# Shaping a nanobody around a helical valine

A valine on one of the target's helices sits at the heart of this binding site, with a glutamate and a tyrosine about a turn away and an aspartate in the loop just beyond. The target is a pyridoxamine 5'-phosphate oxidase family protein from a Chloroflexota bacterium, possibly one domain of it. The binder is a 124-residue nanobody. All structures and binding changes here come from computer prediction, with nothing measured at the bench.

Target: MQASSVISAQQLVAGQQEGVLATLSVRHAGWPFASLAPYALDVRGEPLLLLSNLAEHTRNLRADARASLLVQDGGGQAGARLTLLGEVAELTADEAVADARQRYVERHPDTAEYFSVLDFRLYVLHVRAARFIAGYGDMGWLDAAELIATA

Starting nanobody: QVQLQESGGGLVQAGGSLRLSCATSTHLSRINAMAWFRQAPGKEREFVAVLRLRSGRTDYANSVKNRFTISRDNAKNTVYLQMNSLKPEDTAVYYCAAFRLGADGGPSDVEINWGQGTQVTVSS

Folding the sequences together gives this model.
Amino acid sequence: MQASSVISAQQLVAGQQEGVLATLSVRHAGWPFASLAPYALDVRGEPLLLLSNLAEHTRNLRADARASLLVQDGGGQAGARLTLLGEVAELTADEAVADARQRYVERHPDTAEYFSVLDFRLYVLHVRAARFIAGYGDMGWLDAAELIATA
Amino acid sequence: QVQLQESGGGLVQAGGSLRLSCATSTHLSRINAMAWFRQAPGKEREFVAVLRLRSGRTDYANSVKNRFTISRDNAKNTVYLQMNSLKPEDTAVYYCAAFRLGADGGPSDVEINWGQGTQVTVSS
Repeated sequence: MQASSVISAQQLVAGQQEGVLATLSVRHAGWPFASLAPYALDVRGEPLLLLSNLAEHTRNLRADARASLLVQDGGGQAGARLTLLGEVAELTADEAVADARQRYVERHPDTAEYFSVLDFRLYVLHVRAARFIAGYGDMGWLDAAELIATA
Repeated sequence: QVQLQESGGGLVQAGGSLRLSCATSTHLSRINAMAWFRQAPGKEREFVAVLRLRSGRTDYANSVKNRFTISRDNAKNTVYLQMNSLKPEDTAVYYCAAFRLGADGGPSDVEINWGQGTQVTVSS
């Protein structure tokens, strides 16, 4: 992937607040299930998701952690889009949860009250690979190492 | 849209008690959680107590644990905050809030309805 395309992919995912999350339906025998998912980014640039145990995609992810997140700039097929492939894991370590909460609330200030009141939990999409497309001819696959900062 | 009406605020001496009420315009069964928040002059609004209506589970801010109790009366569609052993530091405008989670269960599908607030003043 060209360095300018990697930068463009990073800017797209950092600049958006919501994507389409694809999960494997437990209710319908593994059929693809698409849902809207607001996200923030952790320190490494991986998506943070705030998920309720009541949501269908959360039930799906508990049975099979594989997922994708589609992020776009709103231009449709003429615009830029990025598909992130990976596994979704719940954050459980107190320091990781506290850092992720701070980052998520900075991106989504309306959610500050949810952590005290509602049974939402924080999850991270551990990115495995990505597909970037921006206009005609600017496309390619990215490895996780090209997009995500190493720990 | 859920409408909320708070009552029961006022002036009380330190060590005293008050009970706040929050009447809702809909059945409590249609609400995921009822919570109380408070805001003192010059401070940010802070969490006080929550009653999660499906499970009945409650939580409290550390500053009010063992002094405040959140409860409900389903027949009156009303949630209460019993405040005992009041301190001057409890002086604030108290707000009730109703949280509803939409069918998708996502954070962008949360509706929060706030009451107008009721003043509680605790004199030393």

Numbering runs sequentially along each chain, without an antibody scheme. The valine is target V117, surrounded by the nanobody's A35, F37, F47, V50 and F99. Binder R45 and R52 form salt bridges with target E113 and D119, respectively, while CDR3 covers target Y114, L118 and F120. Each candidate is built on the best design so far and compared with it.

## A33V

A33, in CDR1, only grazes target V117 and L118. With valine there, predicted affinity is about the same, and the substitution is dropped. V33 rests against L118, but binder R52 loses its hydrogen bonds to the target backbone, perhaps cancelling the gain.

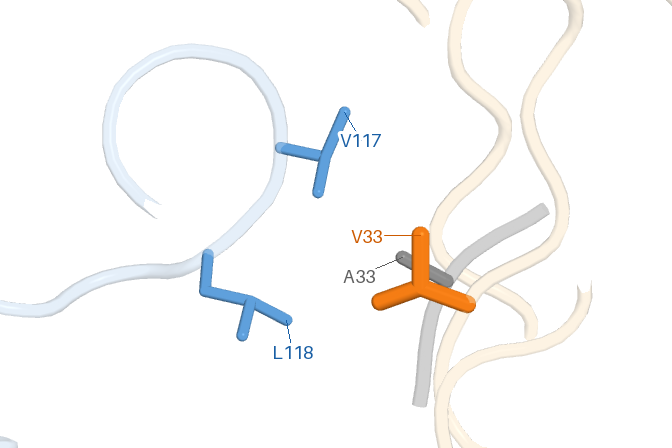
A33V beside target V117 and L118, with the old side chain in gray, the new one in orange and target residues in blue. Here and below, any dashes link polar atoms that lie close in one sampled model; the text counts only contacts that most of the models share.

## G105L + V110L

In CDR3, G105 brushes target S52, A55 and F120, while V110 nestles against Y114, L118 and F120. The candidate is predicted to bind far more weakly, and no reliable pose emerges. Leucine may overfill the space at 110, though either substitution could be responsible.

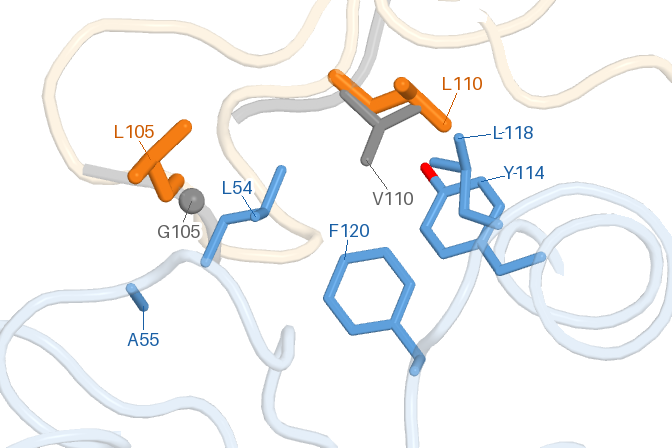
G105L + V110L near target L54, A55, Y114, L118 and F120.

## P107I

P107, in CDR3, lies against target P38, L50, Y114 and F120, and its backbone hydrogen-bonds to Y114. Isoleucine is expected to reduce affinity. It keeps those neighbors and reaches target Y104 and T111, but the hydrogen bond disappears. Proline's ring probably holds the loop in a shape worth more than extra contact.

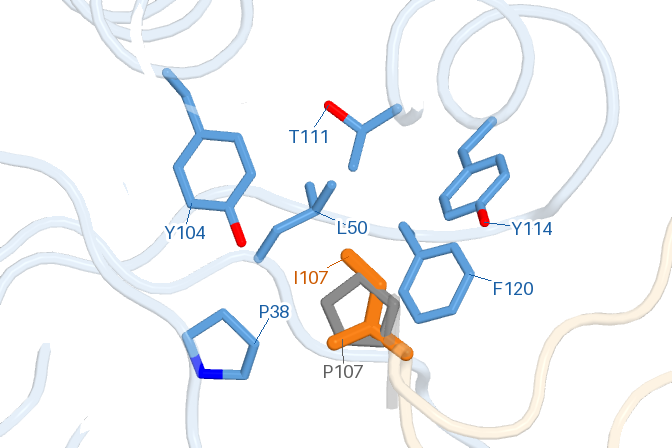
P107I among target P38, L50, Y104, T111, Y114 and F120.

## P107E

Glutamate now replaces the same proline in its largely nonpolar pocket. Weaker binding is predicted, so P107 stays. E107 hydrogen-bonds to target Y104, yet the backbone bond to Y114 is again missing. That shared loss points to loop geometry, and burying a charge may add to the cost.

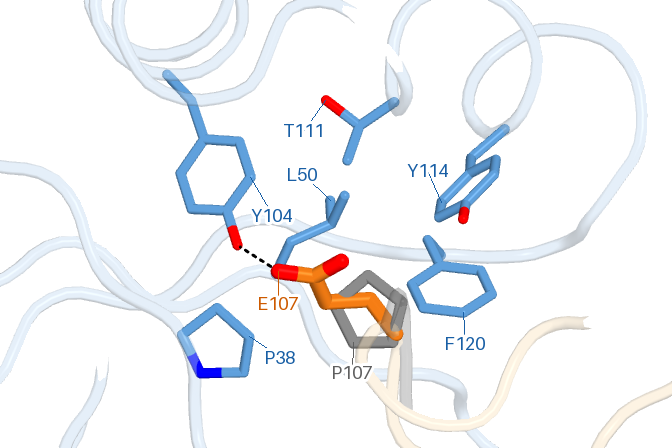
P107E with target P38, L50, Y104, Y114 and F120.

## A33R + R52K

A33 is barely in contact, whereas R52, in CDR2, pairs with target D119 and hydrogen-bonds to the backbone of S116 and V117. Together the substitutions are expected to enhance affinity, and both are carried forward.

K52 keeps the salt bridge but gives up the backbone bonds. R33 lies against V117 and also pairs with D119, while binder L101 shifts from target F120 to L118. Extra positive charge around the aspartate plausibly helps, although neither substitution is tested alone.

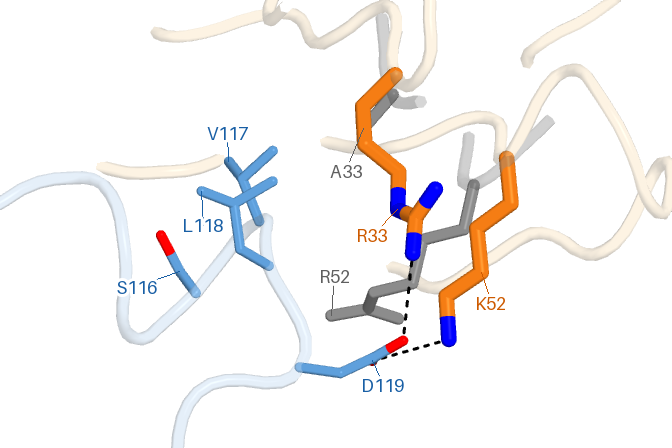
A33R + R52K beside target S116, V117, L118 and D119.

## G105Y

The binder's G105 has no side chain and only skims target S52, A55 and F120. This candidate is predicted to bind more tightly and becomes the best design so far. The tyrosine settles onto target L54 and A55, probably covering nonpolar surface that glycine leaves open.

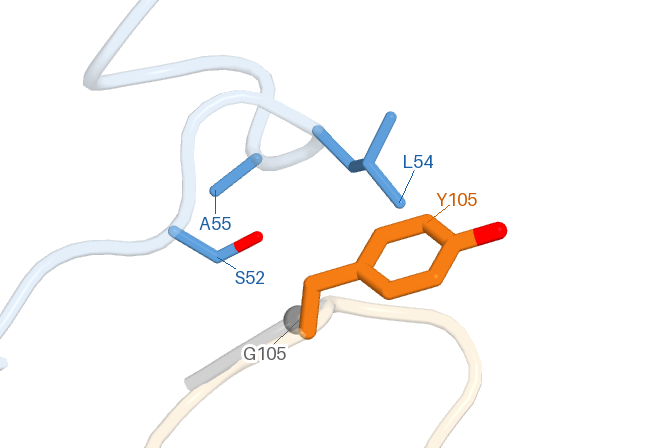
G105Y next to target S52, L54 and A55.

## I112V

I112, in CDR3, leans on target Y114. Shortening it leaves predicted affinity essentially unchanged, and isoleucine stays. V112 hardly reaches the tyrosine and P107 loses its backbone bond to it, but binder F99 gains contact with that ring, which may compensate.

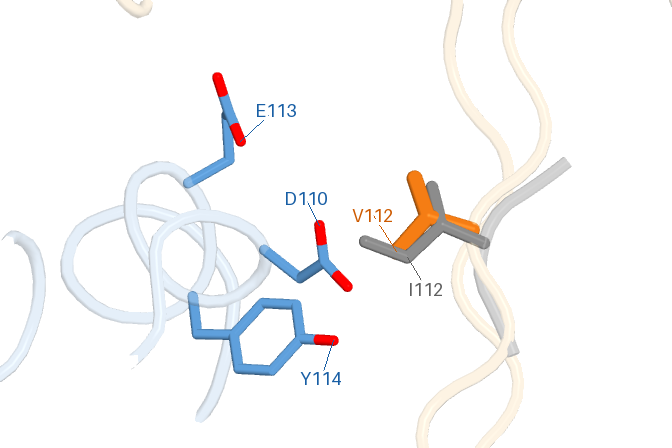
I112V near target D110, E113 and Y114.

## D104E + Y105F

Binder D104 just grazes target A55, and Y105 covers L54 and A55. The pair is expected to make little difference to affinity and is not kept. E104 remains peripheral and F105 covers the same patch, suggesting that the ring matters more than its hydroxyl.

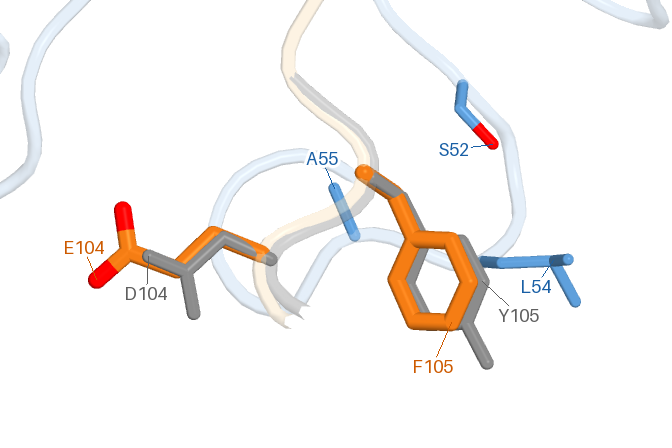
D104E + Y105F beside target S52, L54 and A55.

## A35P + G106Y

A35, in CDR1, touches target V117, while G106, in CDR3, barely meets F120. Predicted binding holds level, so neither substitution is adopted. P35 still touches V117, Y106 reaches target S35 and H57, and binder R33 picks up L118. However, binder V50 loses contact with V117, so gains and losses may balance.

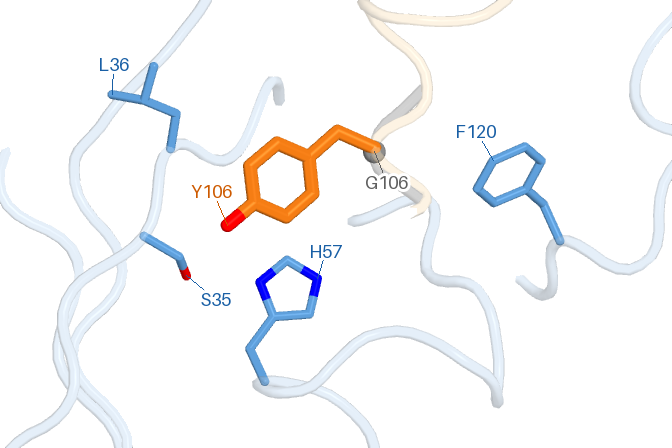
G106Y with target S35, L36, H57 and F120.

## F99Q

F99, near the start of CDR3, presses against target E113, V117 and L118. Glutamine is expected to reduce affinity sharply, and the complex cannot be modelled with confidence. A flexible polar side chain is probably a poor stand-in for a broad nonpolar ring at the center of the interface.

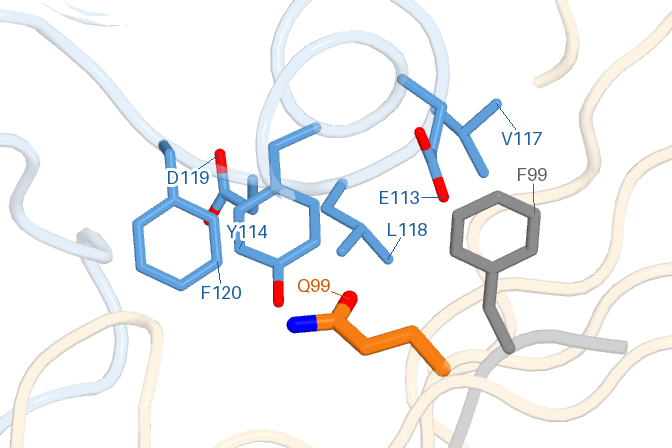
F99Q amid target E113, Y114, V117, L118, D119 and F120.

## F99S + Y105E + I112E

These CDR3 substitutions replace F99 on target V117 and its neighbors, Y105 on L54 and A55, and I112 on Y114. Much weaker binding is predicted, with no dependable pose. The candidate strips away nonpolar surface and adds negative charge facing an already acidic site. Losing F99 might suffice, but the effects cannot be separated.

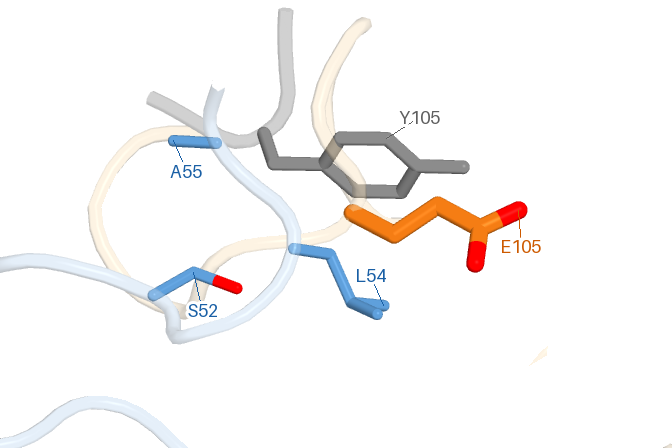
Y105E laid onto the earlier design's pose, near target S52, L54 and A55.

## V50E + D104G + Y105S

Binder V50, in CDR2, touches target V117, D104 brushes A55, and Y105 lies over L54 and A55. Predicted affinity falls steeply, and the binder finds no convincing placement. A charge against V117 and the loss of the ring at 105 are both plausible causes, and glycine may loosen the loop.

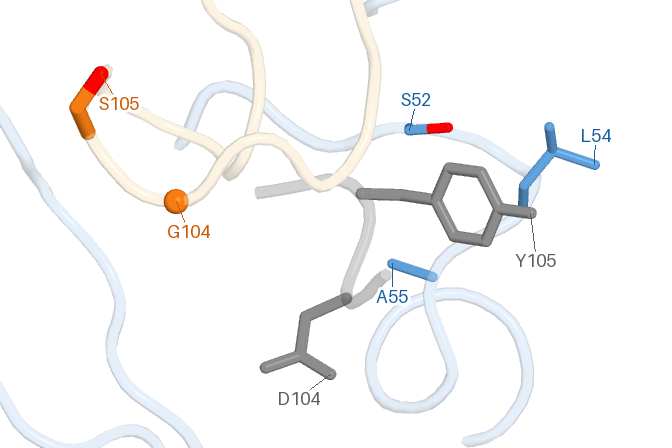
D104G + Y105S laid onto the earlier design's pose, beside target S52, L54 and A55.

## M34I + V50N + S108Q

M34, in CDR1, has no consistent target contact, V50 rests on target V117, and S108, in CDR3, scarcely reaches P38. The combination is predicted to bind more tightly, and all three substitutions are kept.

N50 stays against V117 and adds a hydrogen bond to its backbone, while Q108 extends onto P38. I34 still makes no regular contact. Either new interaction could help, but no substitution can take sole credit.

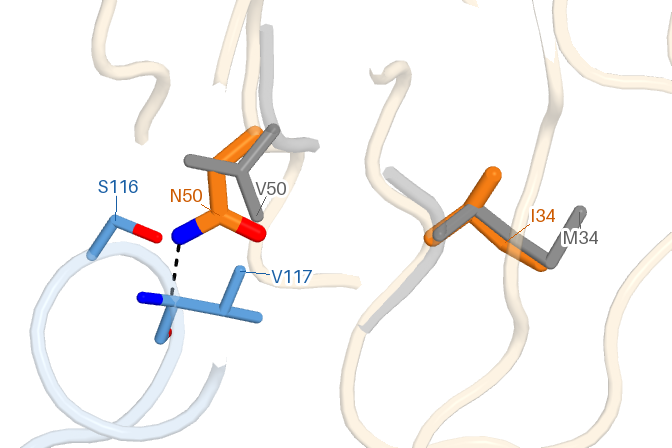
M34I + V50N, shown with target S116 and V117.

## N50I

Binder N50 both touches target V117 and hydrogen-bonds to its backbone. Isoleucine is expected to reduce affinity greatly. I50 still touches V117 but cannot make the side-chain hydrogen bond. Since valine served here earlier without that bond, isoleucine's extra bulk may also be a problem.

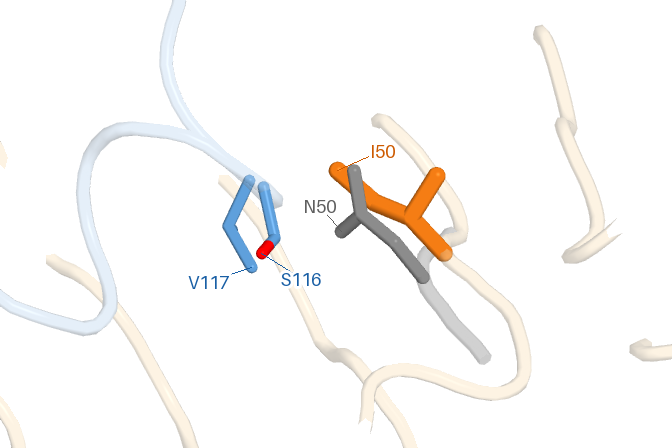
N50I beside target S116 and V117.

## F99R

Arginine replaces the binder's phenylalanine against target E113, V117 and L118. The candidate is predicted to bind far more weakly and yields no trustworthy pose. Although arginine could in principle pair with E113, this result and F99Q both suggest that the position needs nonpolar packing.

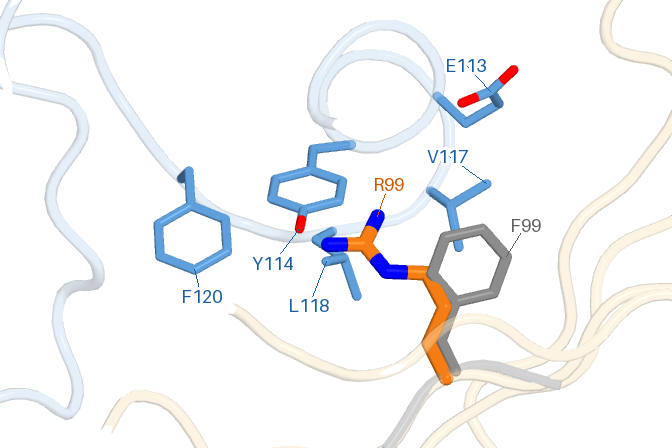
F99R laid onto the earlier design's pose, among target E113, Y114, V117, L118 and F120.

## N50D

Aspartate keeps the shape of N50, which hydrogen-bonds to the backbone of target V117, but exchanges its amide for a carboxylate. A large loss of affinity is expected, and N50 stays.

The modelled binder shifts. D50 has no stable contact, R33 and A35 leave V117, and R33 loses its salt bridge to D119. Instead, binder I112 meets target E113, and framework W114 meets E113 and V117. Aspartate cannot donate asparagine's hydrogen bond and may be repelled by nearby D119.

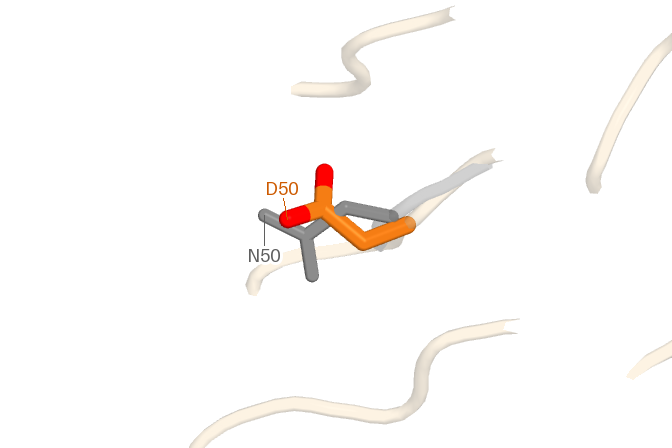
N50D with the old binder laid onto the new pose, where no target residue is close enough to be drawn.

## The resulting nanobody

The best design overall carries A33R + M34I + V50N + R52K + G105Y + S108Q. It is predicted to bind much more tightly than the starting nanobody, with a confidently modelled interface.

Final nanobody: QVQLQESGGGLVQAGGSLRLSCATSTHLSRINRIAWFRQAPGKEREFVANLKLRSGRTDYANSVKNRFTISRDNAKNTVYLQMNSLKPEDTAVYYCAAFRLGADYGPQDVEINWGQGTQVTVSS

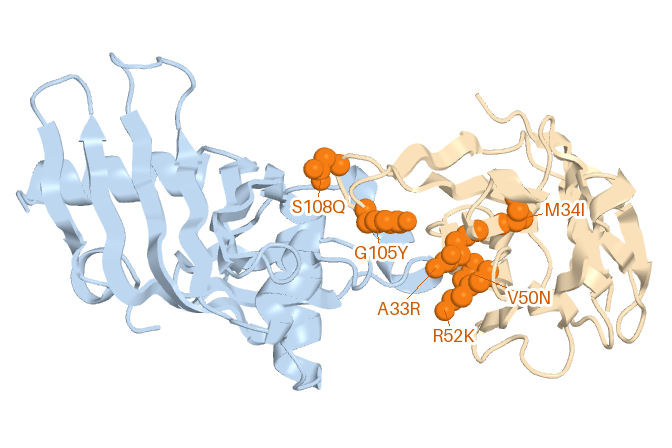
The final complex, with the target in pale blue, the binder in pale orange and side chains that differ from the start as orange spheres.

## What this target wants from a binder

The predictions favor enclosing target V117 with nonpolar side chains, including binder A35, F37, F47 and the ring of F99. At binder position 50, they favor a compact, neutral hydrogen-bond donor, asparagine, that can reach the valine's backbone. Positive residues suit the acidic surroundings, with R33 and K52 at target D119 and R45 at E113.

Along CDR3, the models prefer proline at 107 and an aromatic ring at 105 over target L54 and A55. V110 and I112 cover target Y114, and Q108 reaches P38, though its own contribution is uncertain.

The predictions argue against polar or charged replacements for F99, isoleucine or an acid at 50, and trading P107 for a longer side chain. Extra contact alone is not enough, particularly when it costs a hydrogen bond involving the backbone.